# Mutating a nanobody against a Mucilaginibacter hydrolase

The starting design is a nanobody that sits against a patch of loops and short strands on an SGNH/GDSL hydrolase family protein from Mucilaginibacter antarcticus. All structures and outcomes here come from computation, not from experiment.

Target: MDPAPSVPIGVKETSTIVILGSSTAQGFGASSPDSSWAKKLEVFMNKKSKSNFVNLAYGGFTTYHVLPSGCTAPEKIQPDTARNITKALSYKPTLVIISLPNNDVANNYTNKEIVENFGKLTHILDSSKIQYIVFSTQPRDFTTLEQRRQITTLNDTLKAVYGYHFNDFLAALSDTDYFIKPEVAYGDAVHINNAGHTIIFNAISKHALLTNSCKCSVSN

Starting nanobody: QVQLVESGGGLVQAGGSLRLSCAASGATISRLSITWFRQAPGKEREFVAAVFSVNGSTTYLPSVKGRFTISRDNAKNTVYLQMSSLKPEDTAVYYCGGIEEPSSIRPKRYKYWGQGTQVTVSS

The two are predicted to dock like this:
């Protein structure tokens, strides 16, 4: 992996932003749609310029659900053709946000297969010259330390692989022994609340790929 | 003063059933999250089952999922643990833990504890 250090700076005009993700990206845990990180980001971006948001997130999704249409996945999991990367590309996005893989860990998938699935997604995006952001993992109160720790080891791996594409907020949501911080917990041992959504929004709204407003047309 | 009293333990043969009760006083279970834990001899207290009032969802220790059911009766201010298909490995003292915050799988989070009720499963 060697991302170009001169990745084009931000969108100057109308953008189309597609979200692939699961329940948190869908807005679960927020008291209203307006309190979700995704809606907050939509409102924020539209104050600056026209931004068309397409949220394909769906509760329970793993990385297998968003693989390309026709991809062979293990056993009973099939890519969801209405909400996968193939569908995302049909919107001709300027940016794809990938907000996974909490459910992958819950399904006992290995870090190796999870990272490989991210690679399949990002390879397609790179080949299509579509910009993307990979979100960090988020904590979940799994009953075993091993699964809770896996969230962190997976986050570290994705951060190392994706560099400036990575949007990190795991530490801000995490408590000792890798639990969800009480102040951001929705209260079901799985999801974050309004305060947690705000933390995610604050992280993504400050991401370099979204904050550039340079008028220069020279590529780097 | 919040008090929790467990009951319903006893000796049962493998494959049998028991229903444990955790009766609360000094606070209503609408304000007090009550969660089941157990402690086998020589082992640390471990999470068994919780119900999450925010959405009614439940979480179970993997080894008891499908066999144990947690439920609440607000009118009796009591939380239950219905145990079926009991195994010798389920032998332990069962405790209910209480806290004025949302349920947690972490025993360290709980402020109030009952004295426990012994469950013994013979082979």
């Amino acid at each position: 992996m060697d991302p170009a250090p001169s990745v084009p700076i931000g969108v100057k005009e109308t953008s189309t932003i597609v979200i692939l993700g699961s329940s948190t990206a869908q807005g679960f845990g927020a008291s209203s749609p307006d309190s979700s990180w995704a809606k907050k980001l939509e409102v924020f971006m539209n104050k600056k310029s026209k931004s068309n948001f397409v949220n394909l997130a769906y509760g329970g999704f793993t990385t297998y659900h968003v693989l390309p249409s026709g991809c062979t996945a293990p056993e009973k999991i099939q890519p969801d053709t209405a909400r996968n990367i193939t569908k995302a590309l049909s919107y001709k996005p300027t940016l794809v946000i990938i907000s996974l893989p909490n459910n992958d860990v819950a399904n006992n998938y290995t870090n190796k297969e999870i990272v490989e699935n991210f690679g399949k997604l990002t390879h397609i995006l790179d080949s299509s010259k579509i910009q993307y952001i990979v979100f960090s993992t988020q904590p979940r109160d799994f009953t075993t330390l091993e699964q809770r720790r896996q969230i962190t080891t997976l986050n570290d791996t994705l951060k190392a692989v994706y560099g400036y594409h990575f949007n990190d907020f795991l530490a801000a949501l995490s408590d000792t022994d890798y639990f969800i911080k009480p102040e951001v917990a929705y209260g079901d041992a799985v999801h974050i609340n309004n305060a947690g959504h705000t933390i995610i929004f604050n992280a993504i709204s400050k991401h370099a790929l979204l904050t550039n407003s340079c008028k220069c047309s020279v590529s780097n | 003063q919040v008090q929790l009293v467990e009951s319903g333990g006893g000796l049962v043969q493998a494959g049998g059933s028991l229903r444990l009760s955790c009766a609360a006083s000094g606070a209503t279970i609408s304000r007090l999250s009550i969660t089941w834990f157990r402690q086998a001899p020589g082992k640390e207290r471990e999470f068994v089952a919780a119900v999450f009032s925010v959405n009614g969802s439940t979480t179970y220790l993997p080894s008891v999922k499908g066999r144990f059911t947690i439920s609440r009766d607000n009118a009796k201010n009591t939380v239950y643990l219905q145990m079926s298909s009991l195994k010798p490995e389920d032998t332990a003292v069962y405790y209910c833990g209480g806290i004025e915050e949302p349920s947690s799988i972490r025993p360290k989070r709980y402020k109030y504890w009952g004295q426990g009720t012994q469950v013994t499963v013979s082979s």

Numbering runs sequentially along each chain, with no antibody scheme. In CDR2, Phe52 and Val54 cover the target's Tyr186–Ala189 loop, and Asn55 hydrogen-bonds to its Asp188. In CDR3, Ile105 rests on the target's Thr143 and Phe179, Arg106 forms a salt bridge with Asp175, and Arg109 lies against Pro182. Framework Phe47 also meets Thr143.

Each step mutates the nanobody and is compared with the parent sequence, the best design so far.

1. Is K111A beneficial, detrimental or neutral? Prediction: beneficial. Neither lysine nor alanine makes a lasting target contact from this CDR3 position, so the interface offers no direct explanation. K111A joins the parent sequence.

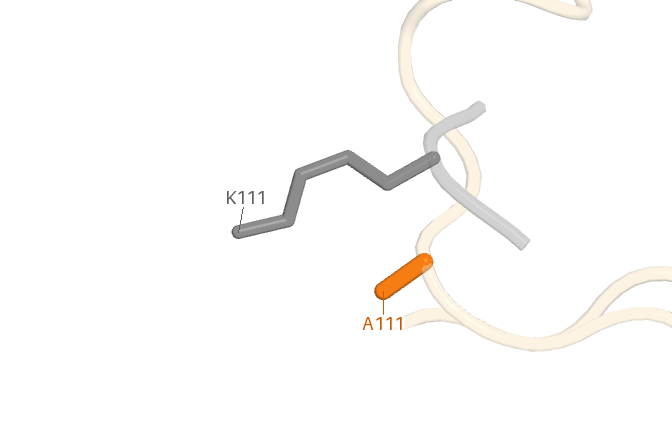
K111A, with no target residue near enough to draw; close-ups show old side chains in gray, new ones in orange and target residues in blue. Dashes in these pictures mark polar contacts in a single prediction; a bond that most other predictions lack is treated as absent in the text.

2. Does I105R gain or lose affinity? Prediction: it loses a great deal. Ile105 lies against the target's Thr143 and Phe179, whereas the arginine variant cannot be placed reliably. A long, charged side chain probably suits this largely nonpolar spot poorly. Ile105 stays.

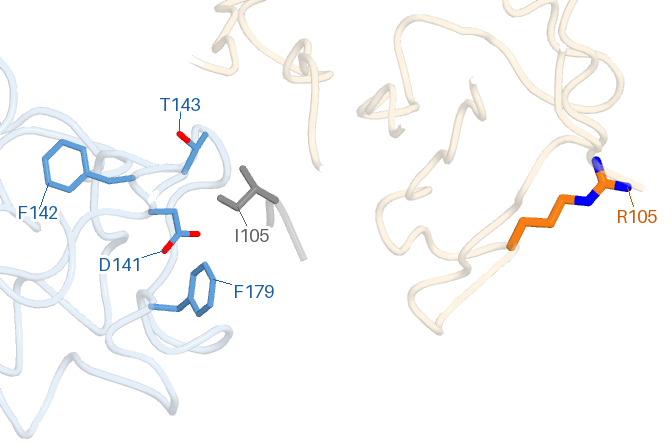
I105R overlaid on the earlier pose, with the target's Asp141, Phe142, Thr143 and Phe179.

3. Does F52Q make a stronger binder or a weaker one? Prediction: a much weaker one. The parent's Phe52 presses on the target's Asp188 and Ala189, and with glutamine no dependable binding mode emerges. A flexible amide seems a poor substitute for a broad, flat ring. The mutation is dropped.

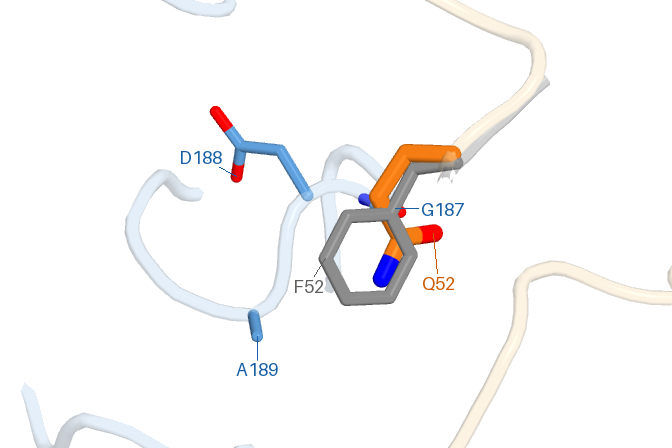
F52Q beside the target's Gly187, Asp188 and Ala189.

4. How does V54A affect binding? Prediction: negatively, most likely. Val54 touches the target's Tyr186, Gly187 and Asp188, while alanine reaches only the first two. Removing two methyl groups appears to leave this loop less well covered, and valine is kept.

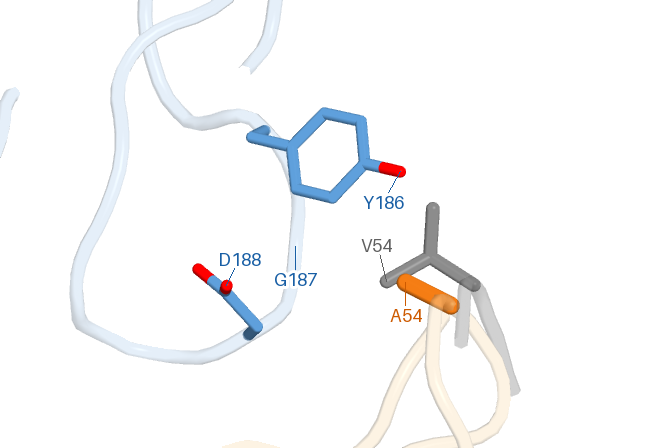
V54A next to the target's Tyr186, Gly187 and Asp188.

5. Does the P102K variant hold onto the target as well as its parent? Prediction: no, it holds on less well. Pro102 in CDR3 rests on the target's Ala185. Lysine instead contacts Pro182 and hydrogen-bonds to its backbone. That bond may not repay the loss of the Ala185 contact and of proline's rigidity. Proline remains.

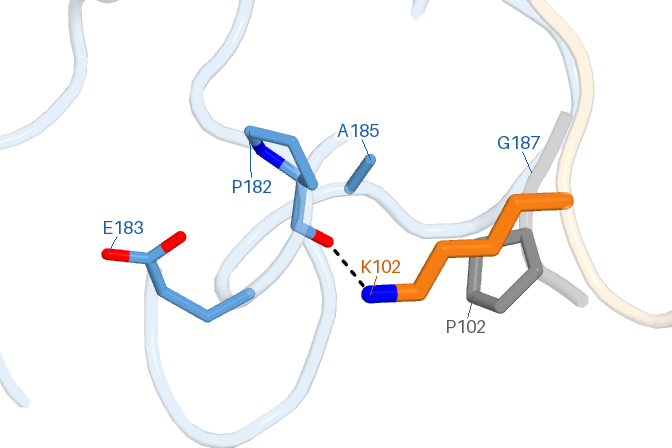
P102K with the target's Pro182, Glu183, Ala185 and Gly187.

6. Which label fits V54L: beneficial, detrimental or neutral? Prediction: severely detrimental. Valine's contacts with the target's Tyr186, Gly187 and Asp188 give way to an uncertain pose. Since alanine also falls short, the position seems to need a particular size and shape as well as hydrophobicity. Val54 stays.

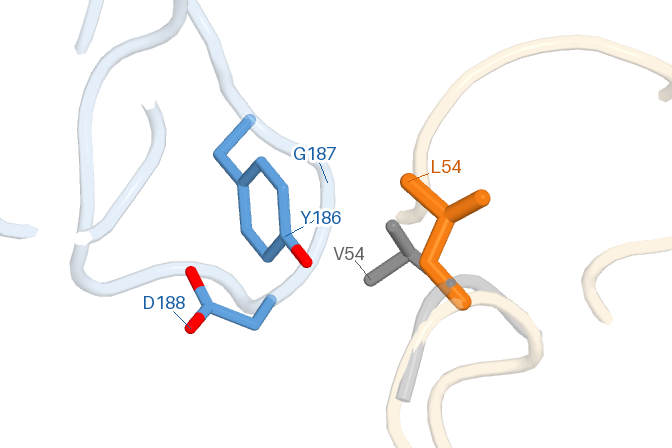
V54L against the target's Tyr186, Gly187 and Asp188.

7. Is affinity gained or lost with F52L? Prediction: it is lost. Leucine meets the target's Tyr186, Gly187 and Asp188 but gives up phenylalanine's contact with Ala189. The nanobody's Asn55 gains a hydrogen bond to Tyr186, and its Thr59 gains one to the Asp188 backbone. Meanwhile, Phe47 leaves the target's Thr143, and Val54 leaves Gly187 and Asp188. The new bonds apparently cannot replace that packing, and Phe52 is retained.

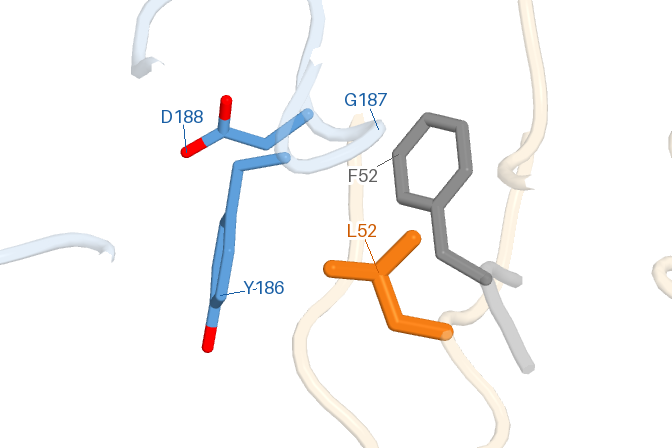
F52L with the earlier nanobody overlaid on the new pose, near the target's Tyr186, Gly187 and Asp188.

8. Is the S104N variant a stronger or weaker binder? Prediction: a weaker one. Ser104 in CDR3 only grazes the target's Asp141, while asparagine sits against it. Bringing a polar amide up to a carboxylate without a hydrogen bond may cost more in displaced water than it returns. Serine stays.

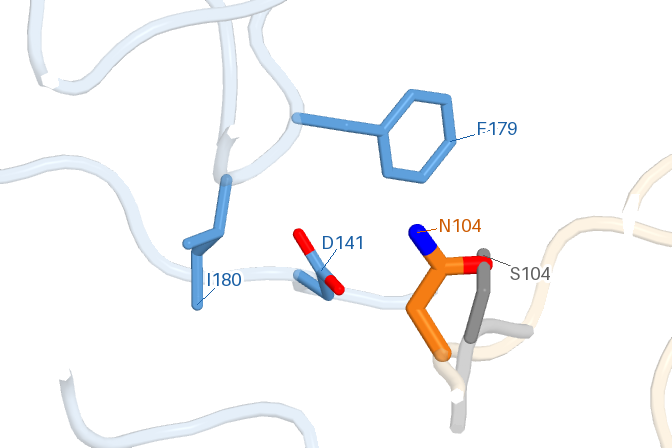
S104N near the target's Asp141, Phe179 and Ile180.

9. What is the impact of I105W on binding? Prediction: very negative, most likely. Isoleucine fits against the target's Thr143 and Phe179, but tryptophan yields no trustworthy complex. Arginine fares similarly, so excess size may be the shared problem. The parent sequence is unchanged.

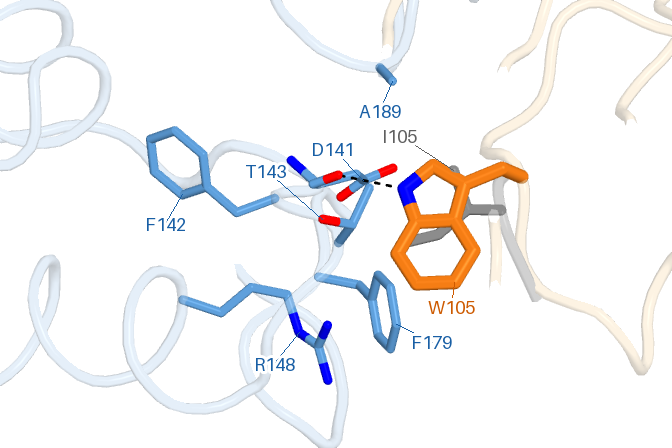
I105W among target residues including Phe142, Thr143, Arg148 and Phe179.

10. Does the nanobody hold on as well with R109F? Prediction: yes, and even better. Both side chains lie on the target's Pro182, and aromatic rings often stack well on proline. Within CDR3, Pro102 now also reaches Pro182, and Ser103 settles against the target's Gly187, suggesting a snugger loop. R109F is carried forward.

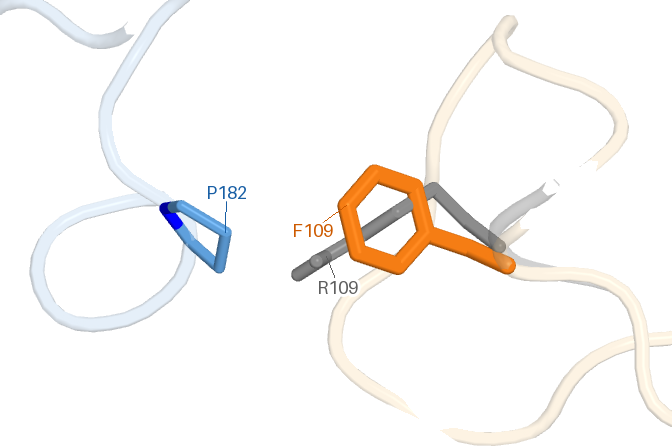
R109F alongside the target's Pro182.

11. Would you call S103G beneficial, detrimental or neutral? Prediction: beneficial. Ser103 contacts the target's Gly187 and hydrogen-bonds to its backbone, whereas glycine hardly reaches it. The nanobody's Pro62 also loses contact with the target's Thr144. These losses do not explain the gain, though glycine might let CDR3 bend more comfortably. S103G enters the parent sequence.

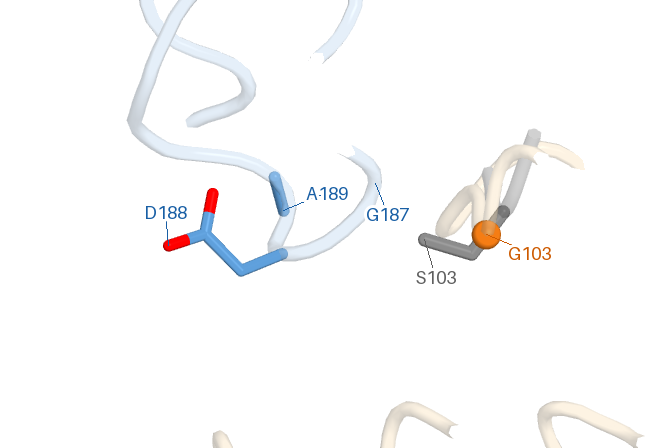
S103G by the target's Gly187, Asp188 and Ala189.

12. Does S53A raise or lower affinity? Prediction: neither; affinity is roughly conserved. Although position 53 lies between two contacting CDR2 residues, neither serine nor alanine engages the target consistently. The hydroxyl seems dispensable, but with no clear gain, Ser53 stays.

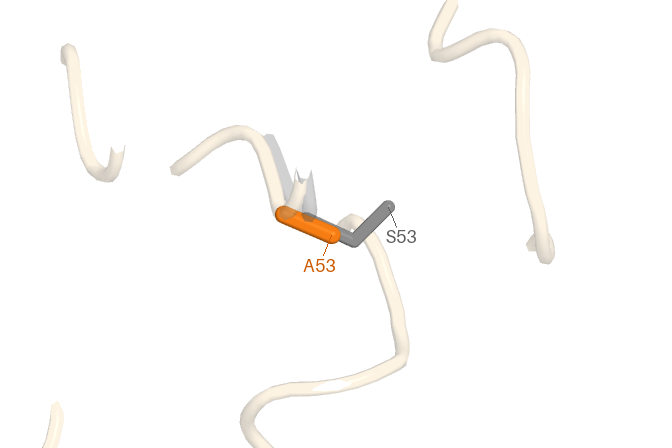
S53A, with no target residue close enough to show.

13. Which describes the R106L variant, a stronger binder or a weaker one? Prediction: a far weaker one. Arg106 pairs with the target's Asp175, lies along Phe179 and hydrogen-bonds to the Ile180 backbone. Leucine can supply neither the charge nor the hydrogen bond, which plausibly explains why its variant finds no convincing pose. Arginine is kept.

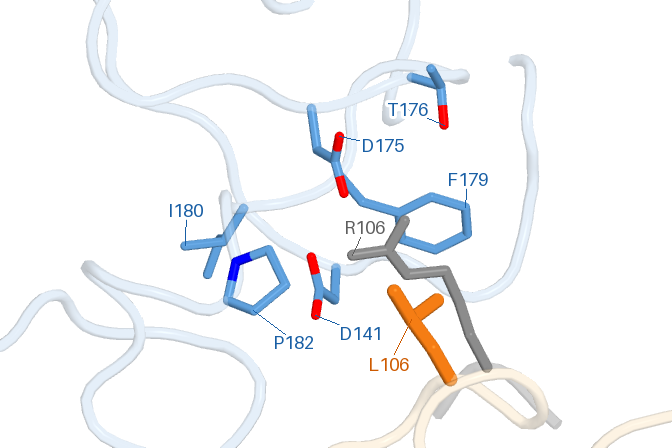
R106L overlaid on the earlier pose, with target residues including Asp175, Phe179 and Ile180.

14. How would you describe the effect of E100G? Prediction: negligible, most likely. This CDR3 position has no persistent target contact as either glutamate or glycine, so its charge appears to matter little. Glu100 remains.

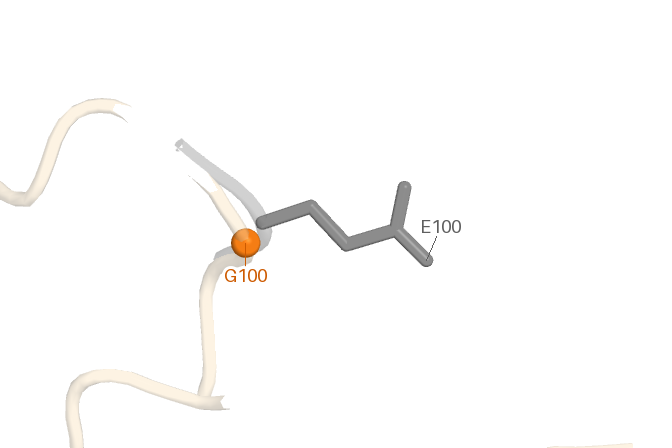
E100G, with no target residue within drawing range.

15. Does the F52V variant keep as firm a hold? Prediction: no, it holds on far less well. Phe52 spans the target's Gly187, Asp188 and Ala189, while the valine variant has no well-defined placement. Valine is probably too short to cover that stretch. Phe52 stays.

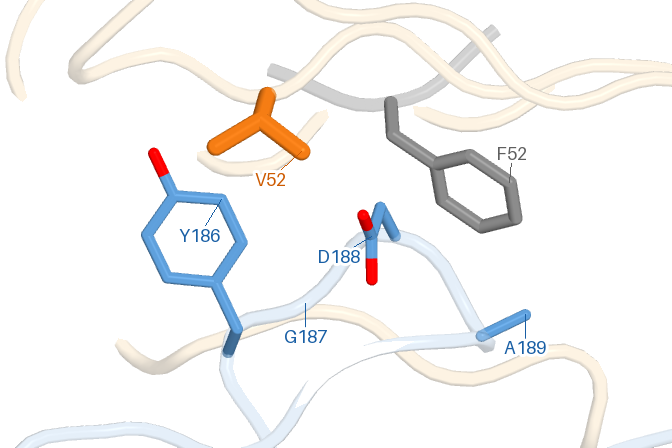
F52V facing the target's loop from Tyr186 to Ala189.

The best design is K111A+R109F+S103G. It is predicted to bind far better than the start, and its interface is modelled with confidence.

Final nanobody: QVQLVESGGGLVQAGGSLRLSCAASGATISRLSITWFRQAPGKEREFVAAVFSVNGSTTYLPSVKGRFTISRDNAKNTVYLQMSSLKPEDTAVYYCGGIEEPGSIRPKFYAYWGQGTQVTVSS

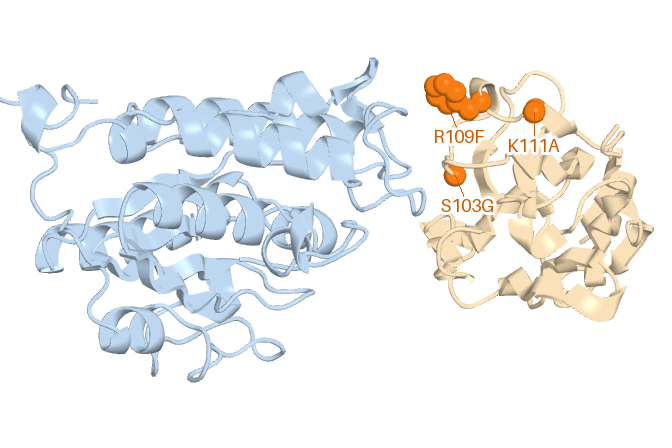
The final complex, with the target in pale blue, the nanobody in pale orange and side chains that differ from the start as orange spheres.

So what does this target want? On its Tyr186–Ala189 loop, the predictions favor an aromatic phenylalanine at nanobody position 52 and a compact valine at 54, with Asn55 bonding to Asp188. Around its Thr143 and Phe179, they favor a medium-sized hydrophobe, Ile105, with Phe47 alongside. Arg106 supplies the positive charge for the target's Asp175 and a hydrogen bond to the Ile180 backbone. Phe109 covers the target's Pro182, and Pro102 rests on Ala185.

Elsewhere on the nanobody, the predictions prefer small residues at 103, 104 and 111, and are indifferent to the swaps tried at 53 and 100. They argue against replacing the ring at 52, resizing 54, enlarging 105 or removing the charge at 106. They also give no reason to chase hydrogen bonds at the expense of a close fit.